Biochemist: The target is bacterial phosphopantothenoylcysteine decarboxylase, possibly just one domain of it, and the binder is a nanobody. Each chain is numbered sequentially.
Target sequence: MLLRDRKMIVTGGPTREWLDPVRFISNPSTGRMGVAIAEACFGRSKDTVFIHGPIYAELLNAKKFRCTPVETTEDMLKAVLKELEENSVLIMAAAPADYSPENKVVKK
Starting nanobody, our first parent sequence: QVQLQESGGGLVQAGGSLRLSCAASGNISSIGIVGWYRQAPGKEREFVAAILSSGRTLYADSVKGRFTISRDNAKNTVYLQMNSLKPEDTAVYYCASVHNAYWGQGTQVTVSS
Every structure and every verdict on binding here is computed, and nothing has been measured. Take G32F/I33M first, two neighbours in CDR1. In the computational model, does the pair tighten or loosen the complex?

Structural biologist: It loosens the modelled complex, by a large margin. In the parent sequence, G32 has no steady contact with the target and I33 only grazes the target's L77. With F32 and M33 together, the model can't settle on a placement, so there are no new contacts to interpret. Two bulkier side chains may crowd this edge, but that is an inference, and the pair can't say which one matters. The parent sequence stays.

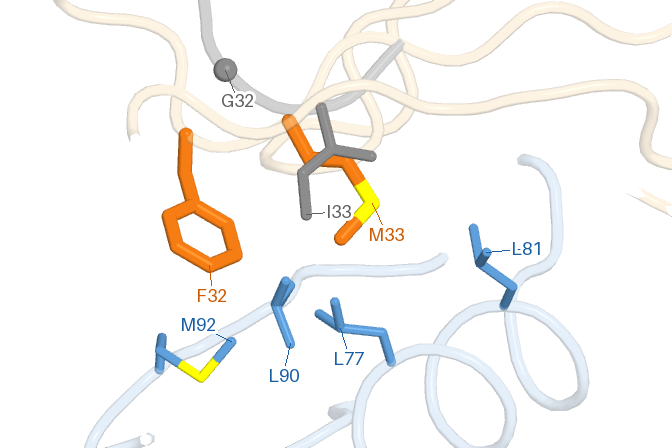
Close-up of G32F and I33M near target residues L77, L81, L90 and M92, with the old side chains in gray, the new ones in orange and the target's residues in blue. In every panel, a dashed line is a polar contact in that particular model; the text follows the consensus of the predictions, so the two can differ.

Biochemist: Now CDR3. What happens to predicted binding when the parent sequence carries H99D?

Structural biologist: Binding probably stays level. H99 rests against the target's M92, and D99 has no steady contact there. L58 in CDR2 also loses its contact with the target's K78. A small, charged aspartate has little to offer a greasy methionine, which probably explains the lost contact, yet the prediction hardly changes. H99 therefore doesn't look essential. The substitution isn't carried forward.

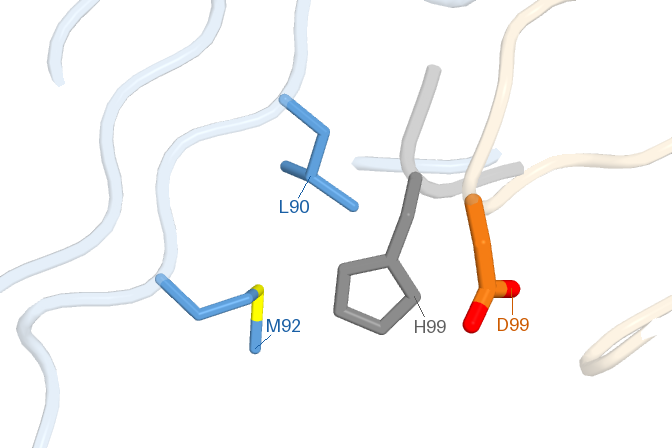
Close-up of H99D near target residues L90 and M92.

Biochemist: S29Q/G32F/S54T changes two CDR1 positions and one in CDR2. If we make it, is affinity predicted to fall?

Structural biologist: Yes, affinity is predicted to fall, and plainly. None of the three original residues has a steady contact with the target, so no known contact is being removed. The variant simply has no reliable modelled placement. The contacts don't explain the result, and the blame can't be divided among three substitutions. The parent sequence is unchanged.

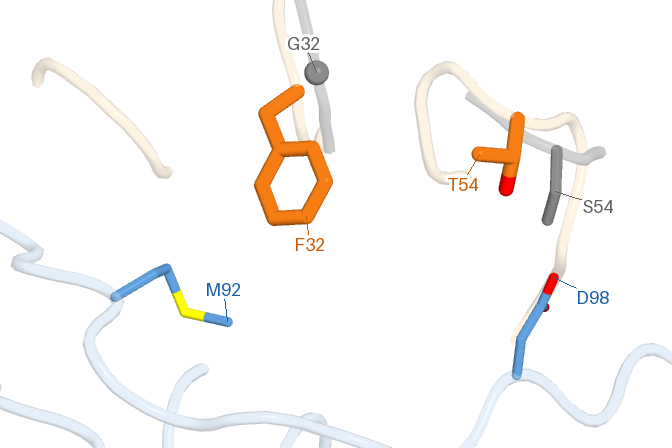
Close-up of G32F and S54T near target residues M92 and D98.

Biochemist: Then take G32F by itself. Is it likely to make the binder stickier toward the target?

Structural biologist: No, it is predicted to be less sticky, again plainly. This variant isolates the substitution: glycine, which touches nothing steadily, becomes a large aromatic, and the model loses a dependable placement. My inference is that the ring has no ready-made space in this version of the interface. G32 stays in the parent sequence.

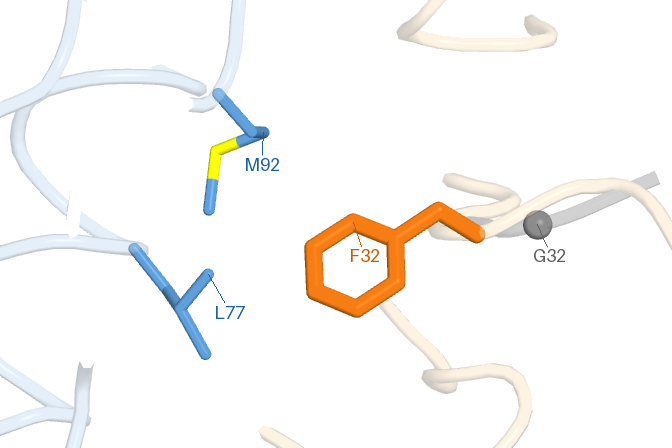
Close-up of G32F near target residues L77 and M92.

Biochemist: R56H/H99Y pairs a CDR2 change with one in CDR3. Does it tighten or loosen the modelled complex?

Structural biologist: Neither; the modelled complex is about as good as before. R56 forms a salt bridge with the target's E74, while H56 makes only light contact with E74 and K107. Histidine carries less positive charge than arginine, so a weaker pairing with glutamate is expected. Y99 brushes the target's L90 and M92, where H99 had rested on M92. Any gain and loss could be cancelling, so neither substitution can be judged alone. The parent sequence stays.

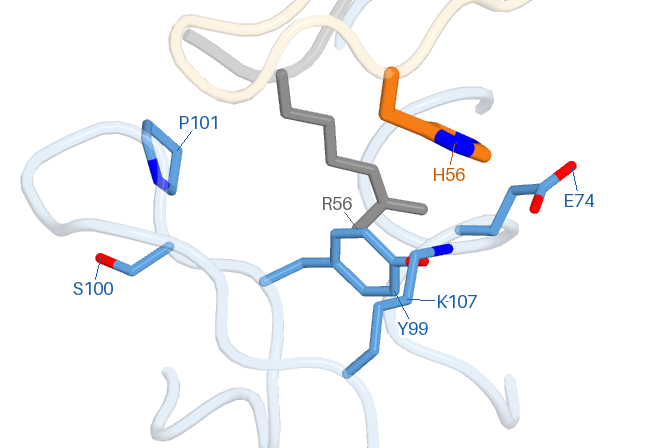
Close-up of R56H near target residues E74, Y99, S100, P101 and K107.

Biochemist: What happens to predicted binding with S54T alone, in CDR2?

Structural biologist: Binding probably stays level. Neither S54 nor T54 has a steady contact with the target. The substitution adds one methyl group and keeps the hydroxyl, a mild change. The salt bridge from R56 to the target's E74 does disappear from the model, but the prediction barely notices. That bridge may contribute less than it appears to. S54 is kept.

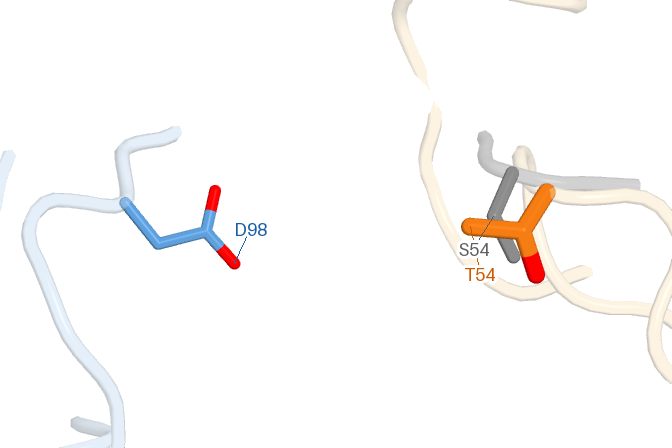
Close-up of S54T near target residue D98.

Biochemist: L58Y, also in CDR2, swaps an aliphatic side chain for an aromatic one. Do we lose predicted affinity?

Structural biologist: No, affinity is predicted to hold. L58 lies against the target's E74, L77 and K78. Y58 keeps E74 and L77 but not K78, and the whole binder shifts somewhat. Tyrosine's ring can still cover a leucine, which probably lets it stand in here. With no predicted gain, L58 remains.

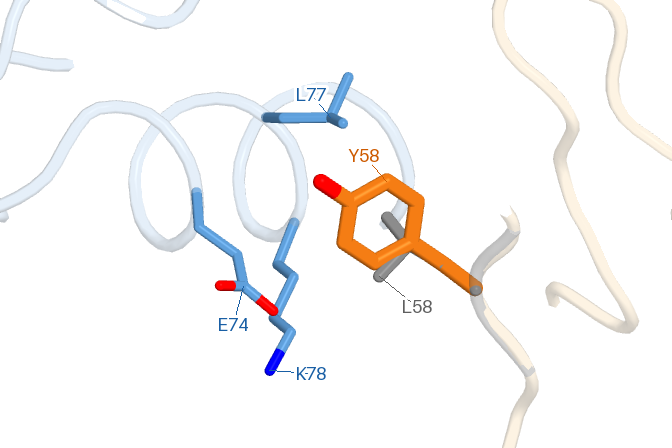
Close-up of L58Y near target residues E74, L77 and K78, with the old binder laid onto the new pose.

Biochemist: L52G strips a CDR2 side chain away. Is the binder likely to be stickier toward the target?

Structural biologist: No, its stickiness is predicted to be about the same. L52 covers the target's L77, and G52, having no side chain, leaves that contact empty. The R56 salt bridge to the target's E74 goes as well. Losing both would normally look costly, and the contacts don't explain why the prediction holds. Perhaps the neighbouring hydrophobic contacts suffice. L52 stays.

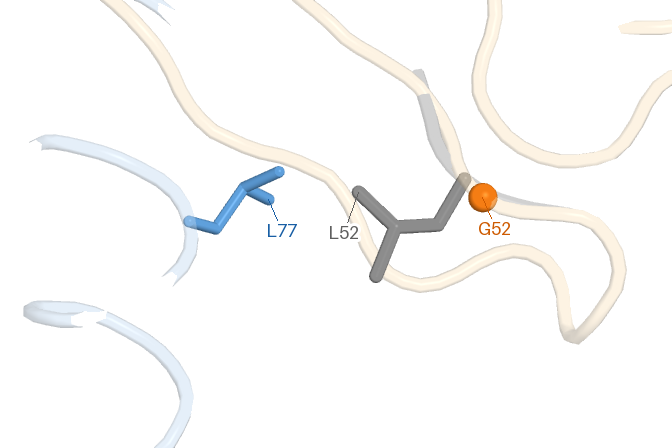
Close-up of L52G near target residue L77.

Biochemist: A50M/V98M puts a methionine in CDR2 and another in CDR3. Tighter or looser in the model?

Structural biologist: Looser, by a large margin. A50 sits on the target's L81, and V98 covers L81 and L84. The variant has no trustworthy placement. Methionine is hydrophobic too, so polarity isn't the problem; the extra length probably fits poorly at one position or both. The parent sequence stands.

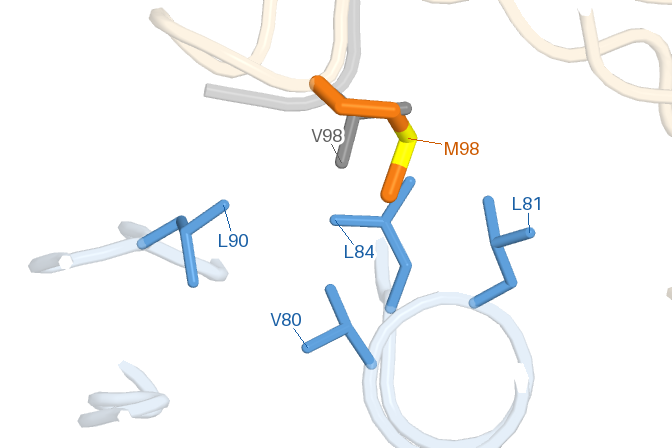
Close-up of V98M near target residues V80, L81, L84 and L90, with the variant laid onto the earlier design's pose.

Biochemist: What happens to predicted binding with R56T/L58Y/A96L?

Structural biologist: Binding probably deteriorates, and badly. R56T removes the positive charge that pairs with the target's E74, and A96L enlarges a CDR3 residue that only grazes the target's L84. L58Y was tolerated alone, so the trouble more likely comes from the other two or from the combination. The model gives no settled placement to narrow that down. Nothing is carried forward.

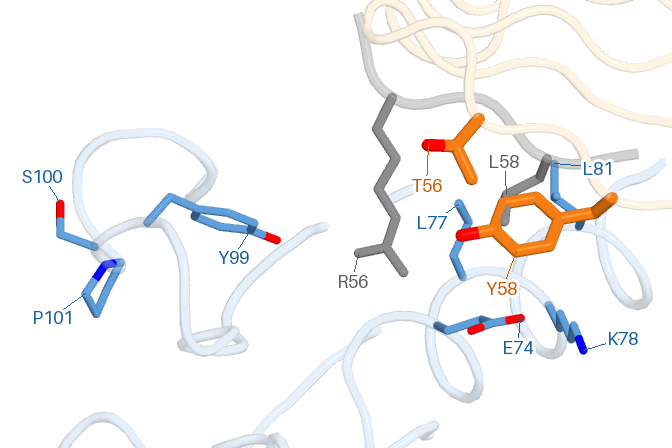
Close-up of R56T and L58Y near target residues E74, L77, K78, L81, Y99, S100 and P101.

Biochemist: S54T/R56K/V98G keeps the positive charge at 56 but trims 98. Is affinity predicted to fall?

Structural biologist: Yes, and by a lot. S54T was neutral alone, and lysine retains arginine's charge. V98G removes the side chain that covers the target's L81 and L84, so it is the likeliest culprit, though that is an inference from a triple change. The parent sequence stays.

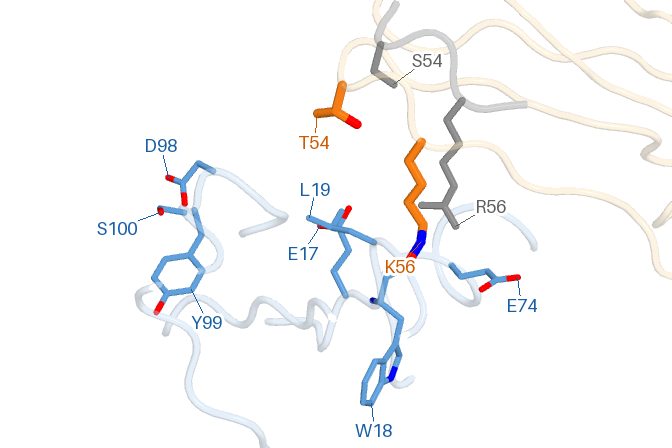
Close-up of R56K and S54T near target residues E17, W18, L19, E74, D98, Y99 and S100.

Biochemist: A50M/V98I offers a branched side chain at 98. Is it likely to be stickier?

Structural biologist: No, it is predicted to be far less sticky. Isoleucine is only slightly larger than valine and just as greasy, yet the model again finds no dependable placement. A50M is shared with the earlier methionine pair, so crowding against the target's L81 is a reasonable suspicion, but neither substitution was tested alone. A50 and V98 remain.

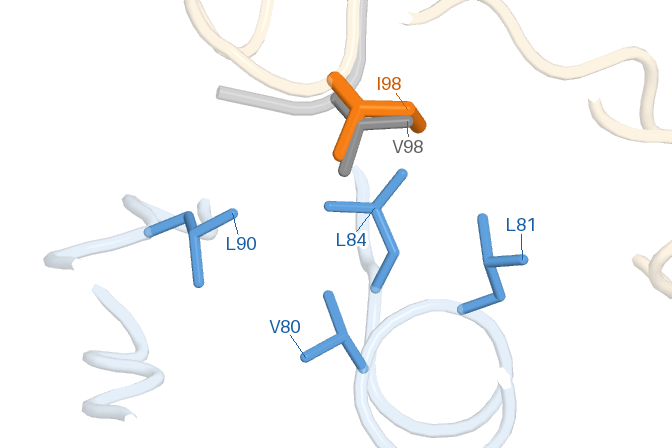
Close-up of V98I near target residues V80, L81, L84 and L90, with the variant laid onto the earlier design's pose.

Biochemist: A50L/A96L/A101Y enlarges three alanines. What does the model say, tighter or looser?

Structural biologist: Looser, by a large margin. A50 sits on the target's L81, A96 grazes L84 and A101 rests on S88. All three are small residues near the target, and replacing them with bulky ones probably causes clashes. Which one does the damage can't be told. The parent sequence is unchanged.

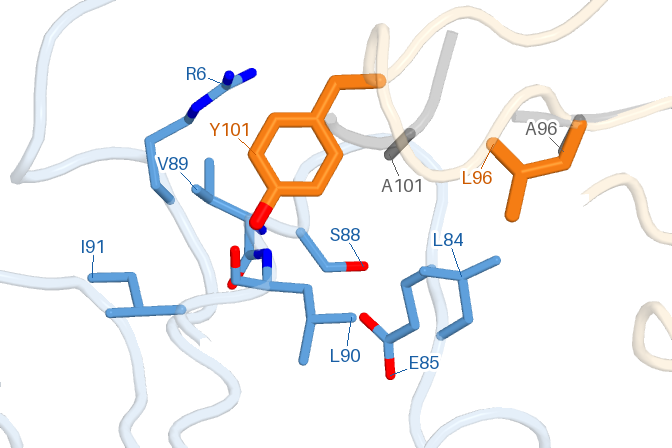
Close-up of A96L and A101Y near target residues R6, L84, E85, S88, V89, L90 and I91, with the variant laid onto the earlier design's pose.

Biochemist: G32F/A101G goes the other way at 101, with a phenylalanine at 32. What happens to predicted binding?

Structural biologist: Binding probably improves, plainly. The binder shifts, and G101 now pairs backbone to backbone with the target's N87 and S88, where A101 had only rested on S88. Glycine's lack of a side chain may permit that closer approach. F32 has no steady contact yet, and the R56 salt bridge to the target's E74 is lost. G32F alone was predicted to be worse, so its effect seems to depend on its partner. Both substitutions enter the parent sequence.

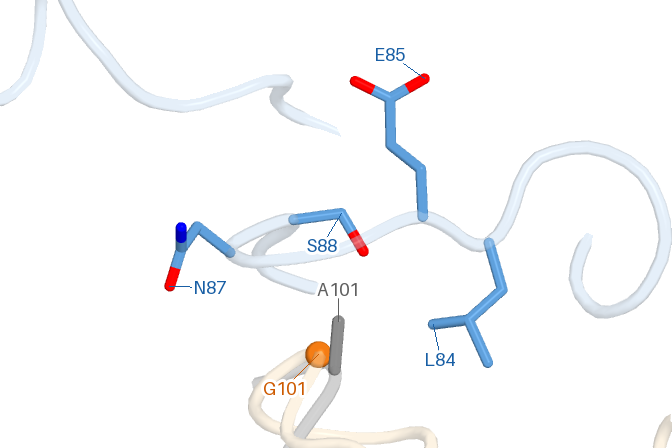
Close-up of A101G near target residues L84, E85, N87 and S88, with the old binder laid onto the new pose.

Biochemist: On that new parent sequence, S29Q/H99D/N100D. Do we lose predicted affinity?

Structural biologist: No, we are predicted to gain it, by a large margin. Yet the listed contacts are the same before and after. Residue 99 pairs backbone to backbone with the target's L90, residue 100 uses its backbone to hydrogen-bond the target's R6, and residue 29 touches nothing steadily. The contacts therefore don't explain the gain, and it can't be assigned to one substitution. H99D alone was neutral in the starting nanobody. All three are carried forward.

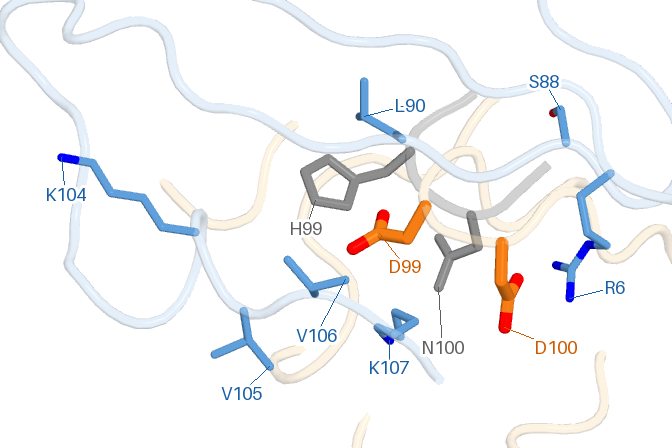
Close-up of H99D and N100D near target residues R6, S88, L90, K104, V105, V106 and K107.

Biochemist: And I33M, now beside F32 and G101. Is it likely to make the binder stickier?

Structural biologist: Yes, it is predicted to be plainly stickier. I33 only grazes the target's L77, L81 and L90, whereas M33 sits firmly on L77 and L81. F32 also gains a contact with L90, while V98 gives up L81. Methionine's long, flexible side chain probably reaches the leucines better. It joined a losing pair with G32F earlier, so the surrounding sequence evidently matters. I33M is carried forward.

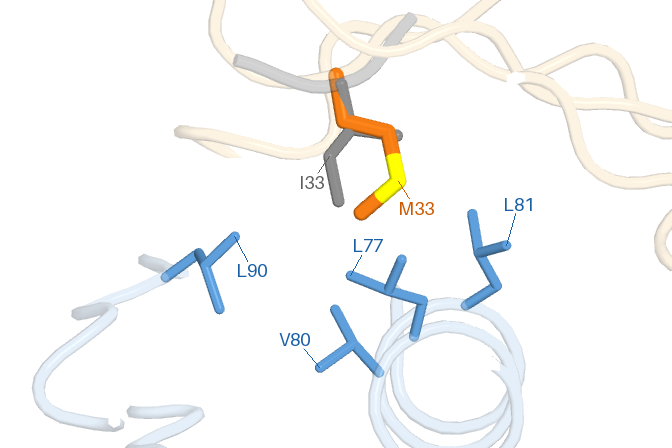
Close-up of I33M near target residues L77, V80, L81 and L90.

Biochemist: Which sequence is best overall, then?

Structural biologist: This last one, predicted to be far better than the start. It carries S29Q/G32F/I33M/H99D/N100D/A101G.
Final nanobody: QVQLQESGGGLVQAGGSLRLSCAASGNIQSIFMVGWYRQAPGKEREFVAAILSSGRTLYADSVKGRFTISRDNAKNTVYLQMNSLKPEDTAVYYCASVDDGYWGQGTQVTVSS

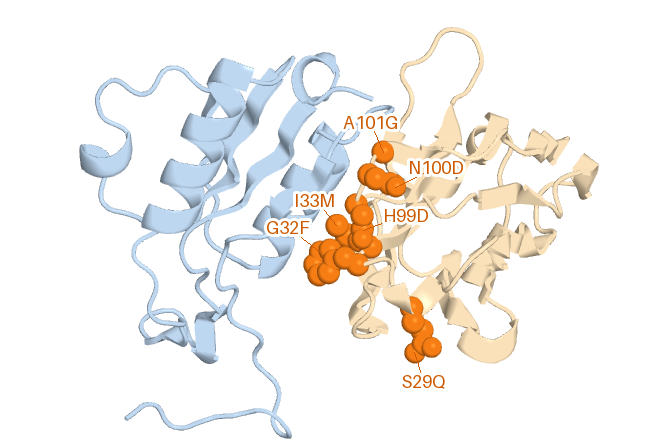
The whole final complex, with the target in pale blue, the binder in pale orange and the side chains that differ from the start as orange spheres.

Biochemist: What does this target want from a binder?

Structural biologist: The predictions favor a greasy surface over the target's L77, L81, L84 and L90. In the final model, M33, F47, A50, L52, L58 and V98 help cover those leucines, with F32 on L90 and M92. Y37 also hydrogen-bonds through its side chain to the backbone of L81, and W103 covers L84, E85 and E86. Those framework residues were never varied, so their importance is inferred from contacts alone.

Size matters as much as greasiness. Keep 50 small and 98 as valine: every variant changing either was predicted to be far worse, though always alongside other substitutions. A96L belongs under the same caution. Position 58 accepts leucine or tyrosine, and L52 looked dispensable in the starting nanobody.

At 101, glycine is favored, since it allows backbone pairing with N87 and S88; avoid tyrosine, with the doubt that comes from a triple change. Phenylalanine at 32 is favored only together with the later changes, and methionine at 33 only in that same setting. Aspartates at 99 and 100 came with a large predicted gain, shared with S29Q and unexplained by contacts.

Charge is the softer lesson. Losing the R56 bridge to E74 was often tolerated, and in the final model R56 pairs with the target's D98 instead. An arginine there is reasonable, but not proven necessary. The binder's K64 lies close to the target's K78, a like-charge pairing best avoided.